The target is a bacterial DUF465 domain-containing protein.

Target sequence: MEKINKDLLDKLLGENFEFRKAYELHSDYKKKVEEMERKGFLKSDEEIERNRLKKLKLAQKDKMEEIILQYKNEGAGTR

Starting binder: SIERLFRRAESIVDRNDVALADDAMVLLIQIRFEIRRRAAAGEDDGLERYRRRRRRLTHRFMRMIRADGETVEQIEAILLPD

Here is the predicted structure of the unmutated complex.
């Protein structure tokens, strides 16, 4: 009853290479951003790099979302 | 319509219905893409209200998911800007 249903995510992570790759890259970018923010004050160059990493992370999130919608809406991925 | 998407997602979250978590996640993604489509089309009326509503709903959804355990990291990667 309180168990979350995540069958869609488990399937995509196991069977969809593009989805798994986006997830791994997102995780890598997230870790790098967290490491930078943990160090405290950032110089201008470091702020630019953090923002770049956040944009890359967002791009991977967008890819994952597109794959989820494509999988859910089409079922067969005919496009 | 975007209102129908919101009502359906909010119903799942308000009831704490974890069995429909995949459905709520898909609805939140559909809302995000519809907001983006409207922004790209220059339809700016009420768009920031929709962004705030989606943000609040997403945070409530994540609270529901976190109470249920370890799957949070994967869903966070998809839904939260962080």

All structures and binding effects described here were predicted from computer models of the interface, and none was measured.

The first mutant combined A19G, R54Q and Q74K, and it ranked lower than the starting design, which remained the baseline. It could not be placed on the target with confidence. Of the three binder residues, only Q74, on helix 4, had been well engaged, hydrogen bonding to target K6 and lying against L13 and Y23. A lysine there may have been unwelcome beside K6, but the mutations were not tested separately.

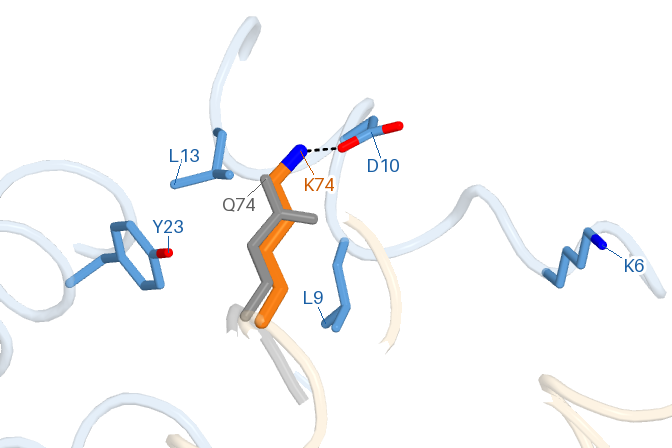
Q74K near target K6, L13 and Y23, with the old side chain in gray, the new one in orange and target residues in blue. The close-ups each come from a single predicted structure, whose polar contacts are dashed; some don't hold up in repeat predictions, and the text doesn't count them.

A77Q ranked lower too. On helix 4, glutamine kept the alanine's contact with target Y23 and added hydrogen bonds to H26 and S27. Elsewhere, though, binder V18 and D22 lost hydrogen bonds to the backbone of target N5 and L8, respectively. The local gain may have come at the price of a shifted fit.

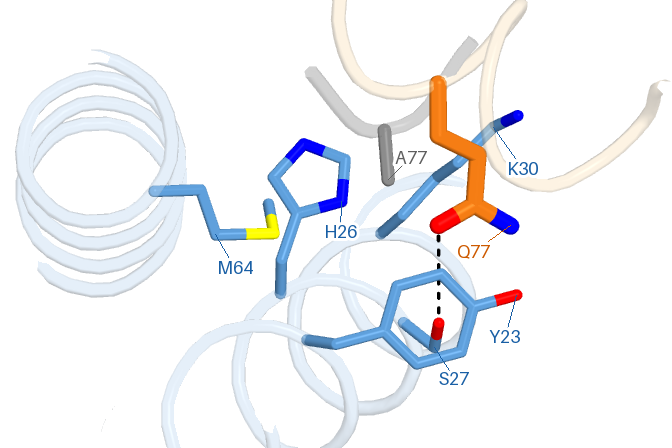
A77Q beside target Y23, H26 and S27.

With I29T the design fell in rank, and no reliable complex emerged. The isoleucine on helix 2 had nestled against target E65, I68 and L69. Threonine is shorter and carries a hydroxyl, so it probably covered this largely hydrophobic patch poorly.

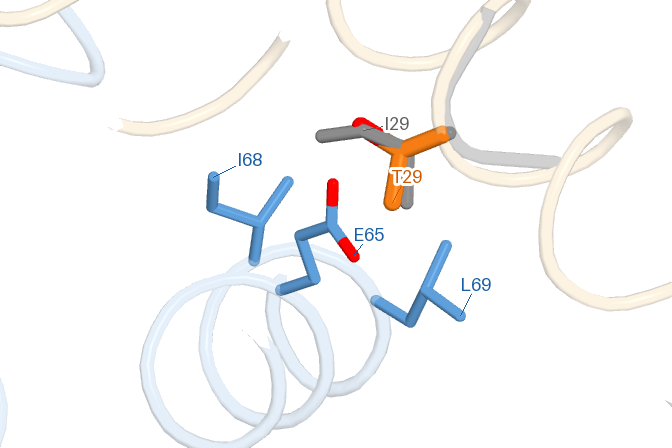
I29T facing target E65, I68 and L69.

R32Q, Q74R and I78T together also ranked below the baseline, with no dependable binding pose. R32, on helix 2, had formed salt bridges with target D62 and E65, while I78, on helix 4, had rested on L9, M64 and I68. The mutant gave up both that charge and some hydrophobic bulk, and put arginine near target K6. Any of these could have hurt.

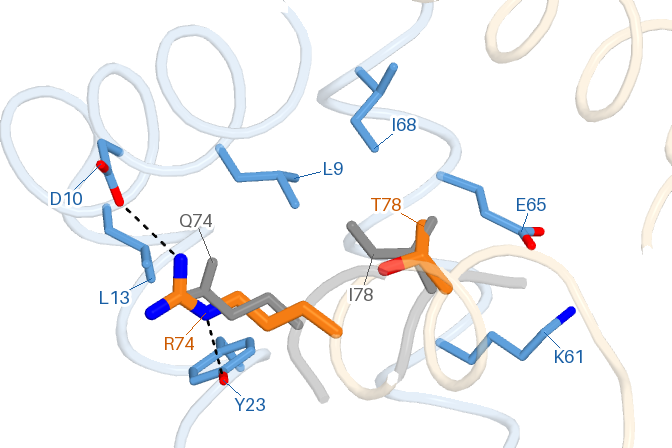
I78T and Q74R among target L9, L13, Y23 and I68.

The mutant carrying A19G, F33R and E70R ranked far higher and became the baseline. On helix 2, F33 had lain across target E65, E66 and L69. Arginine kept the L69 contact and made a salt bridge with E65, a plausible improvement over an aromatic ring beside two acids. G19 and R70, both in loops, had no consistent partners, and binder V18 let go of target I4 and N5. R33 offered the most visible explanation, although the gain belonged to all three mutations together.

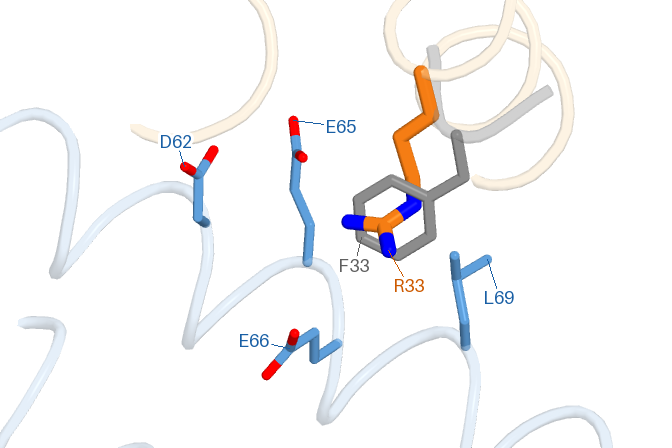
F33R next to target D62, E65, E66 and L69.

A much lower rank followed R33L, R70L and T71D, and the binder's placement became uncertain. Leucine could not reproduce the salt bridge from R33 to target E65. The loop residues at 70 and 71 had lacked steady contacts, but the three changes together made the binder considerably more negative, which may have suited the target's acidic patches badly.

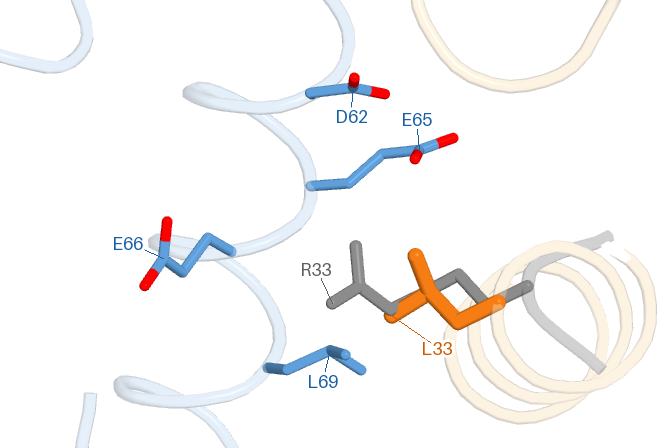
R33L opposite target E65, E66 and L69.

D22E, I78T and L79I dropped the design far down the ranking. Binder position 22 still met target L8, and position 79 still only grazed K61. The clearest loss was at 78, where threonine held M64 and I68 but no longer reached L9. A polar group among these hydrophobic side chains was a likely cost, though it was not isolated.

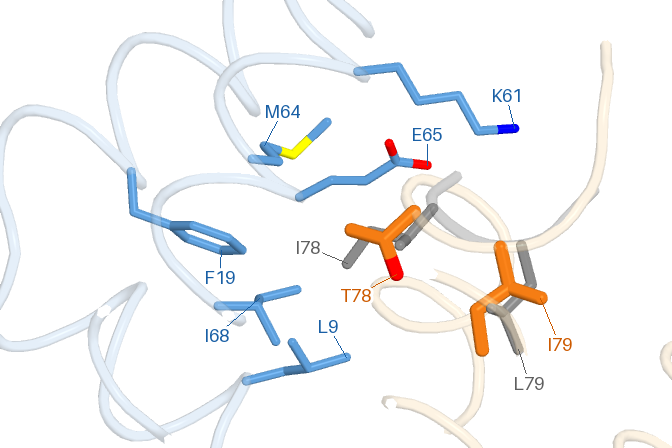
I78T and L79I near target L9, K61, M64 and I68.

I78V alone left the rank essentially unchanged and was not kept. Valine retained target I68 but lost L9 and M64, while binder R36 picked up L58. Since valine is about the size of threonine, its tolerance suggested that nonpolar character mattered more at 78 than reach.

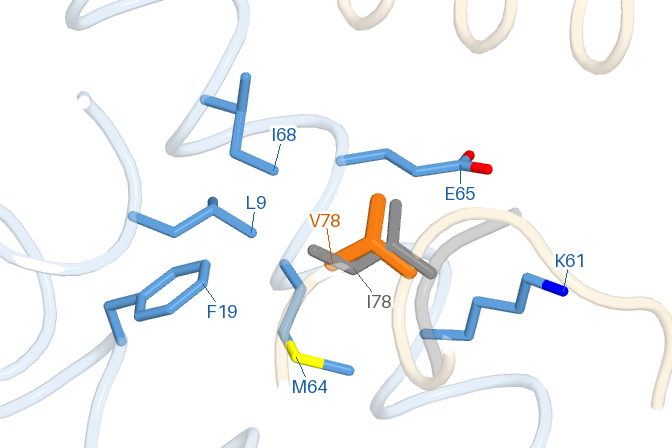
I78V surrounded by target L9, F19, M64 and I68.

Combining D22L, I75D and A77N produced a mutant that ranked far lower. L22, on helix 2, contacted target I4 instead of L8. On helix 4, I75 had packed against target L9, whereas aspartate scarcely reached it and brought a charge to a hydrophobic spot. N77 made hydrogen bonds to target Y23 and K30, which evidently did not offset the other effects.

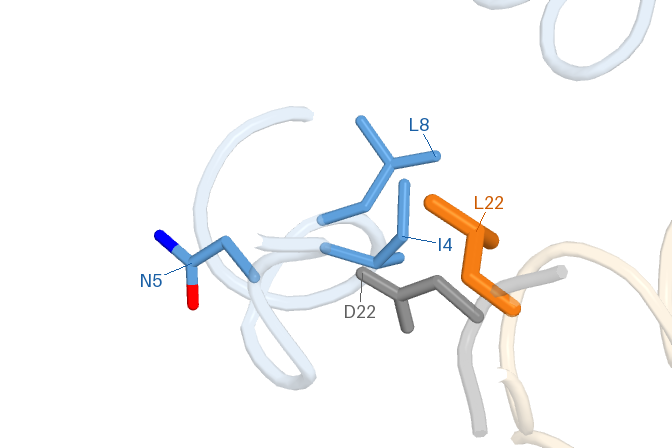
D22L near target I4, N5 and L8.

V18Y ranked about level with the baseline, which stayed in place. Neither valine nor tyrosine at this loop position made a lasting contact with the target, so the larger ring apparently had nothing to offer.

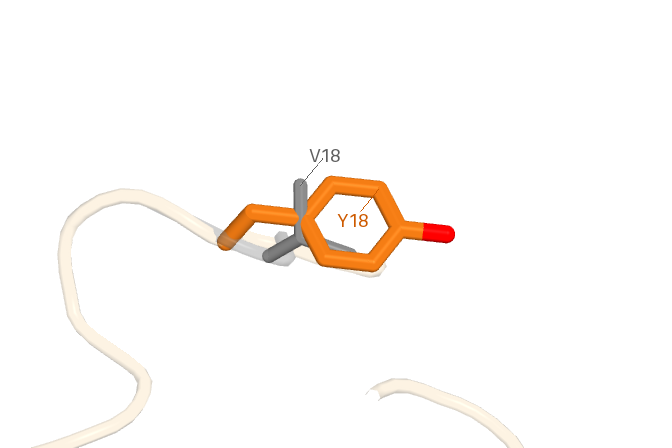
V18Y, with no target residue close enough to be drawn.

The mutant with Q30M, R33A and I65E ranked much lower and had no trustworthy pose. In the baseline, Q30 had only brushed target L69 and K72, and binder I65, on helix 3, had no stable partner. Alanine at 33 removed the side chain that engaged target E65 and L69, making it the obvious suspect, though a glutamate at binder position 65 might also have disturbed the fold.

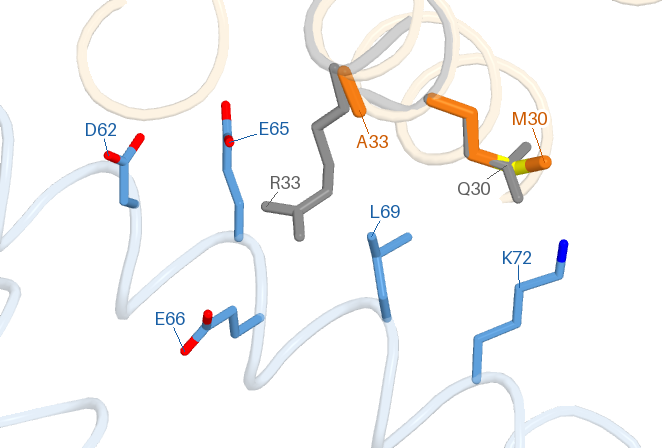
R33A and Q30M near target E65, L69 and K72, with the mutant laid onto the earlier design's pose.

G19W, A21Q and E73Q likewise ranked far below the baseline, leaving the binding mode unresolved. Binder G19 and A21 had made no steady contacts, and E73, on helix 4, had only skimmed target Y23. Lost contacts therefore did not explain the result. Replacing two small residues with larger ones may have crowded the approach to helix 2.

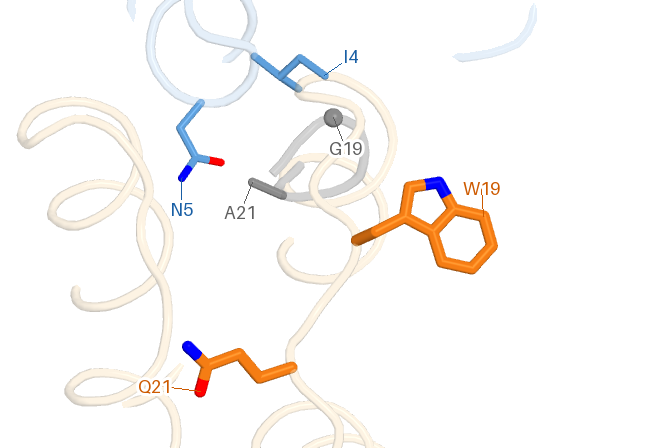
G19W and A21Q near target I4 and N5, with the mutant superimposed on the earlier design's pose.

A77M made little difference to the rank and was set aside. Where alanine had been only lightly in touch, methionine packed against target Y23 and H26, and its backbone hydrogen bonded to K61. Meanwhile binder I78 lost target L9, so the changes may have cancelled out.

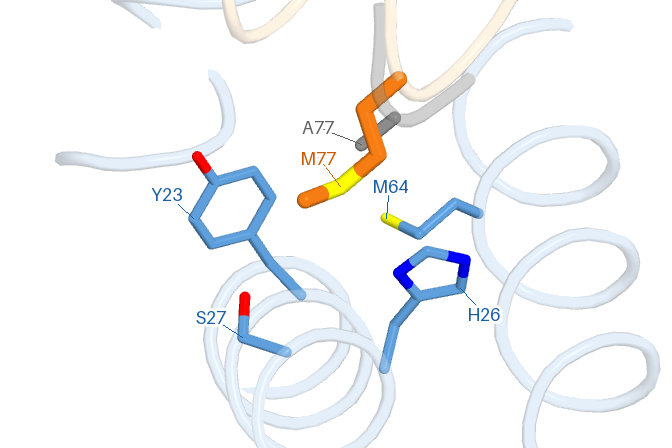
A77M alongside target Y23, H26 and M64.

Q74P ranked higher and was carried forward as the new baseline. Proline preserved the glutamine's contacts with target L13 and Y23 and added L9, even as binder I78 lost its own contact with L9. A nonpolar side chain probably matched this hydrophobic surface better than an amide did. Position 74 also lay near the start of helix 4, where a helix accommodates proline most easily.

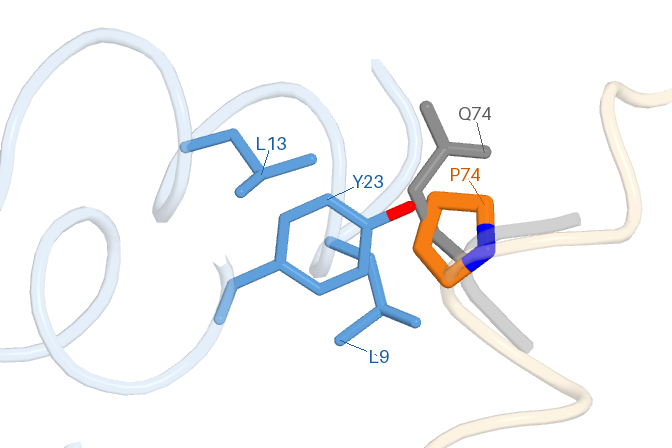
Q74P against target L9, L13 and Y23.

The rank held roughly steady with R36K, so the arginine stayed. Both side chains reached from helix 2 to form a salt bridge with target D62. The positive charge seemed to be enough, whichever residue supplied it.

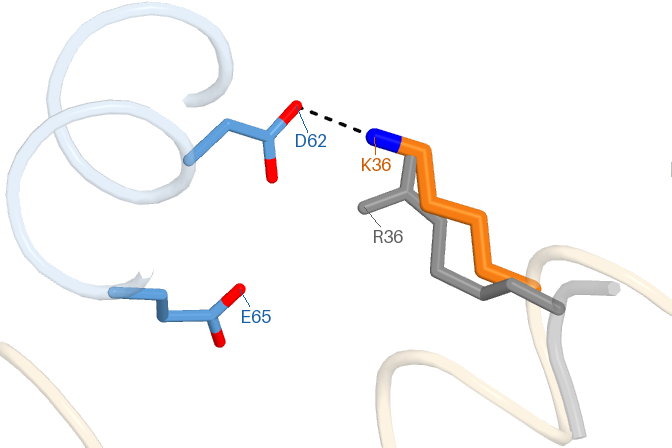
R36K facing target D62 and E65.

P74I ranked about the same as the baseline and did not replace it. Isoleucine covered target L9, L13 and Y23 as proline had, and extended to F19, while binder I78 regained L9. That the two performed alike suggested the earlier gain had come from hydrophobic packing more than from anything peculiar to the proline ring.

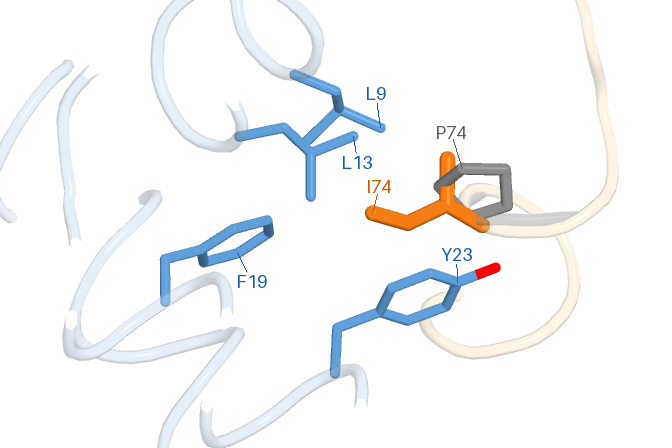
P74I among target L9, L13, F19 and Y23.

A77T brought no real change in rank either, and alanine was retained. Threonine added packing on target H26 to the existing Y23 contact, and its backbone hydrogen bonded to K61. Binder D82 also gained a hydrogen bond to H26. As with methionine, a more extensive set of contacts did not translate into stronger predicted binding.

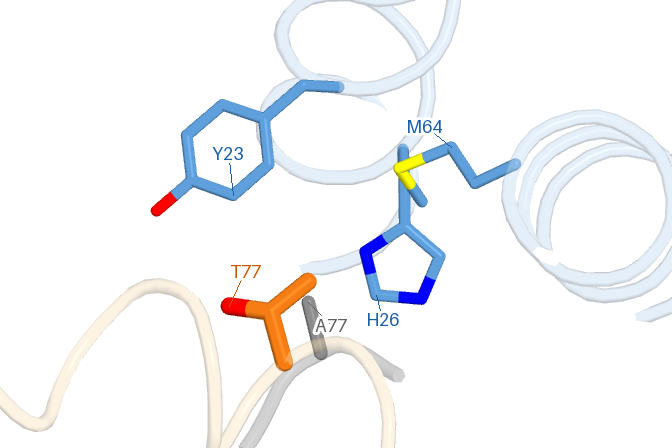
A77T close to target Y23, H26 and M64.

D22K, I75V and D82E sent the design far lower in rank. In this baseline, D22 hydrogen bonded to the backbone of target L8, and lysine lost that bond while packing on I4 and L8. V75 fell short of a firm contact with target L9, and E82, at the binder's C-terminus, lost the backbone hydrogen bond to K57. Binder P74 also released L9, although I78 regained it, and a salt bridge that R70 had by then formed with target D7 disappeared. The losses were too scattered to assign to one mutation.

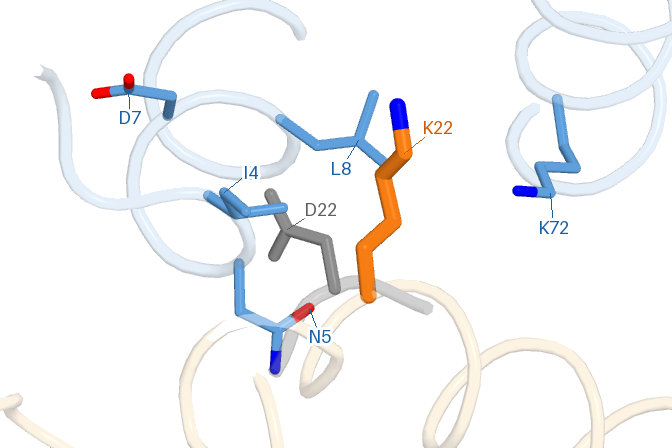
D22K near target I4, D7 and L8.

L80G ranked higher than the baseline and was adopted. This residue, in the loop after helix 4, hydrogen bonded to target K61 through its backbone both before and after the change. The gains came nearby, where binder I78 packed against target L9 and F19, and D82 against L58. Glycine's flexibility may have let the end of the chain settle more closely onto the target.

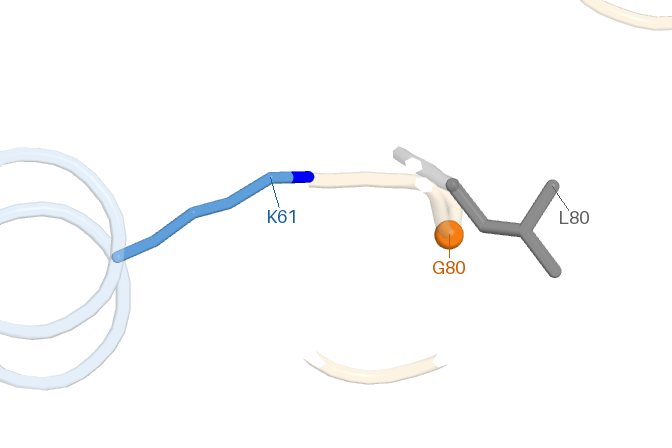
L80G beside target K61.

That mutant was the best design overall, carrying A19G, F33R, E70R, Q74P and L80G. It ranked far above the starting binder, and its interface was predicted with confidence.

Final binder: SIERLFRRAESIVDRNDVGLADDAMVLLIQIRREIRRRAAAGEDDGLERYRRRRRRLTHRFMRMIRADGRTVEPIEAILGPD

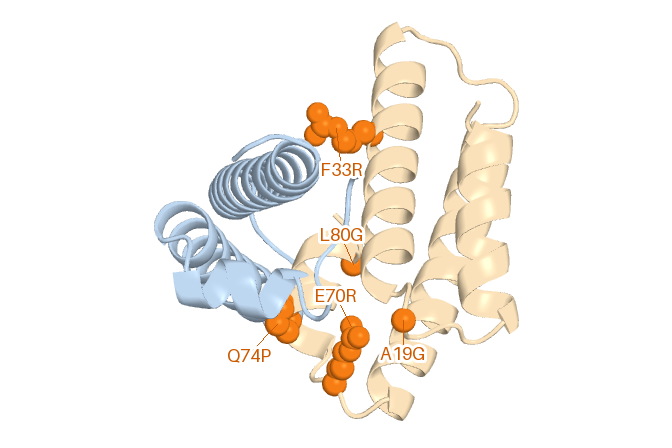
The whole final complex, with the target in pale blue, the binder in pale orange and the side chains that differ from the start as orange spheres.

For this target, the predictions favored a binder that covered its hydrophobic surface with helices 2 and 4. On helix 2, M25 lay against target L9 and I68, and I29 against I68 and L69, where threonine was a poor substitute. On helix 4, nonpolar residues at 74, 75 and 78 covered target L9, L13, F19, Y23, M64 and I68. Proline or isoleucine served at 74, and isoleucine or valine at 78. Mutants with a charge at 74, aspartate or valine at 75, or threonine at 78 all ranked lower, though each carried other changes.

The models also favored positive side chains at binder positions 32, 33 and 36, facing target D62 and E65, with lysine as acceptable as arginine at 36. At the edges they preferred glycine at 80, and the best design kept D22 on the backbone of target L8 and R70 paired with D7. Every replacement of D22 or R33 ranked far lower, again always in combination, so both looked worth preserving. Extra bulk at 18 or 77 brought no predicted benefit, and glutamine at 77 ranked lower despite its new hydrogen bonds.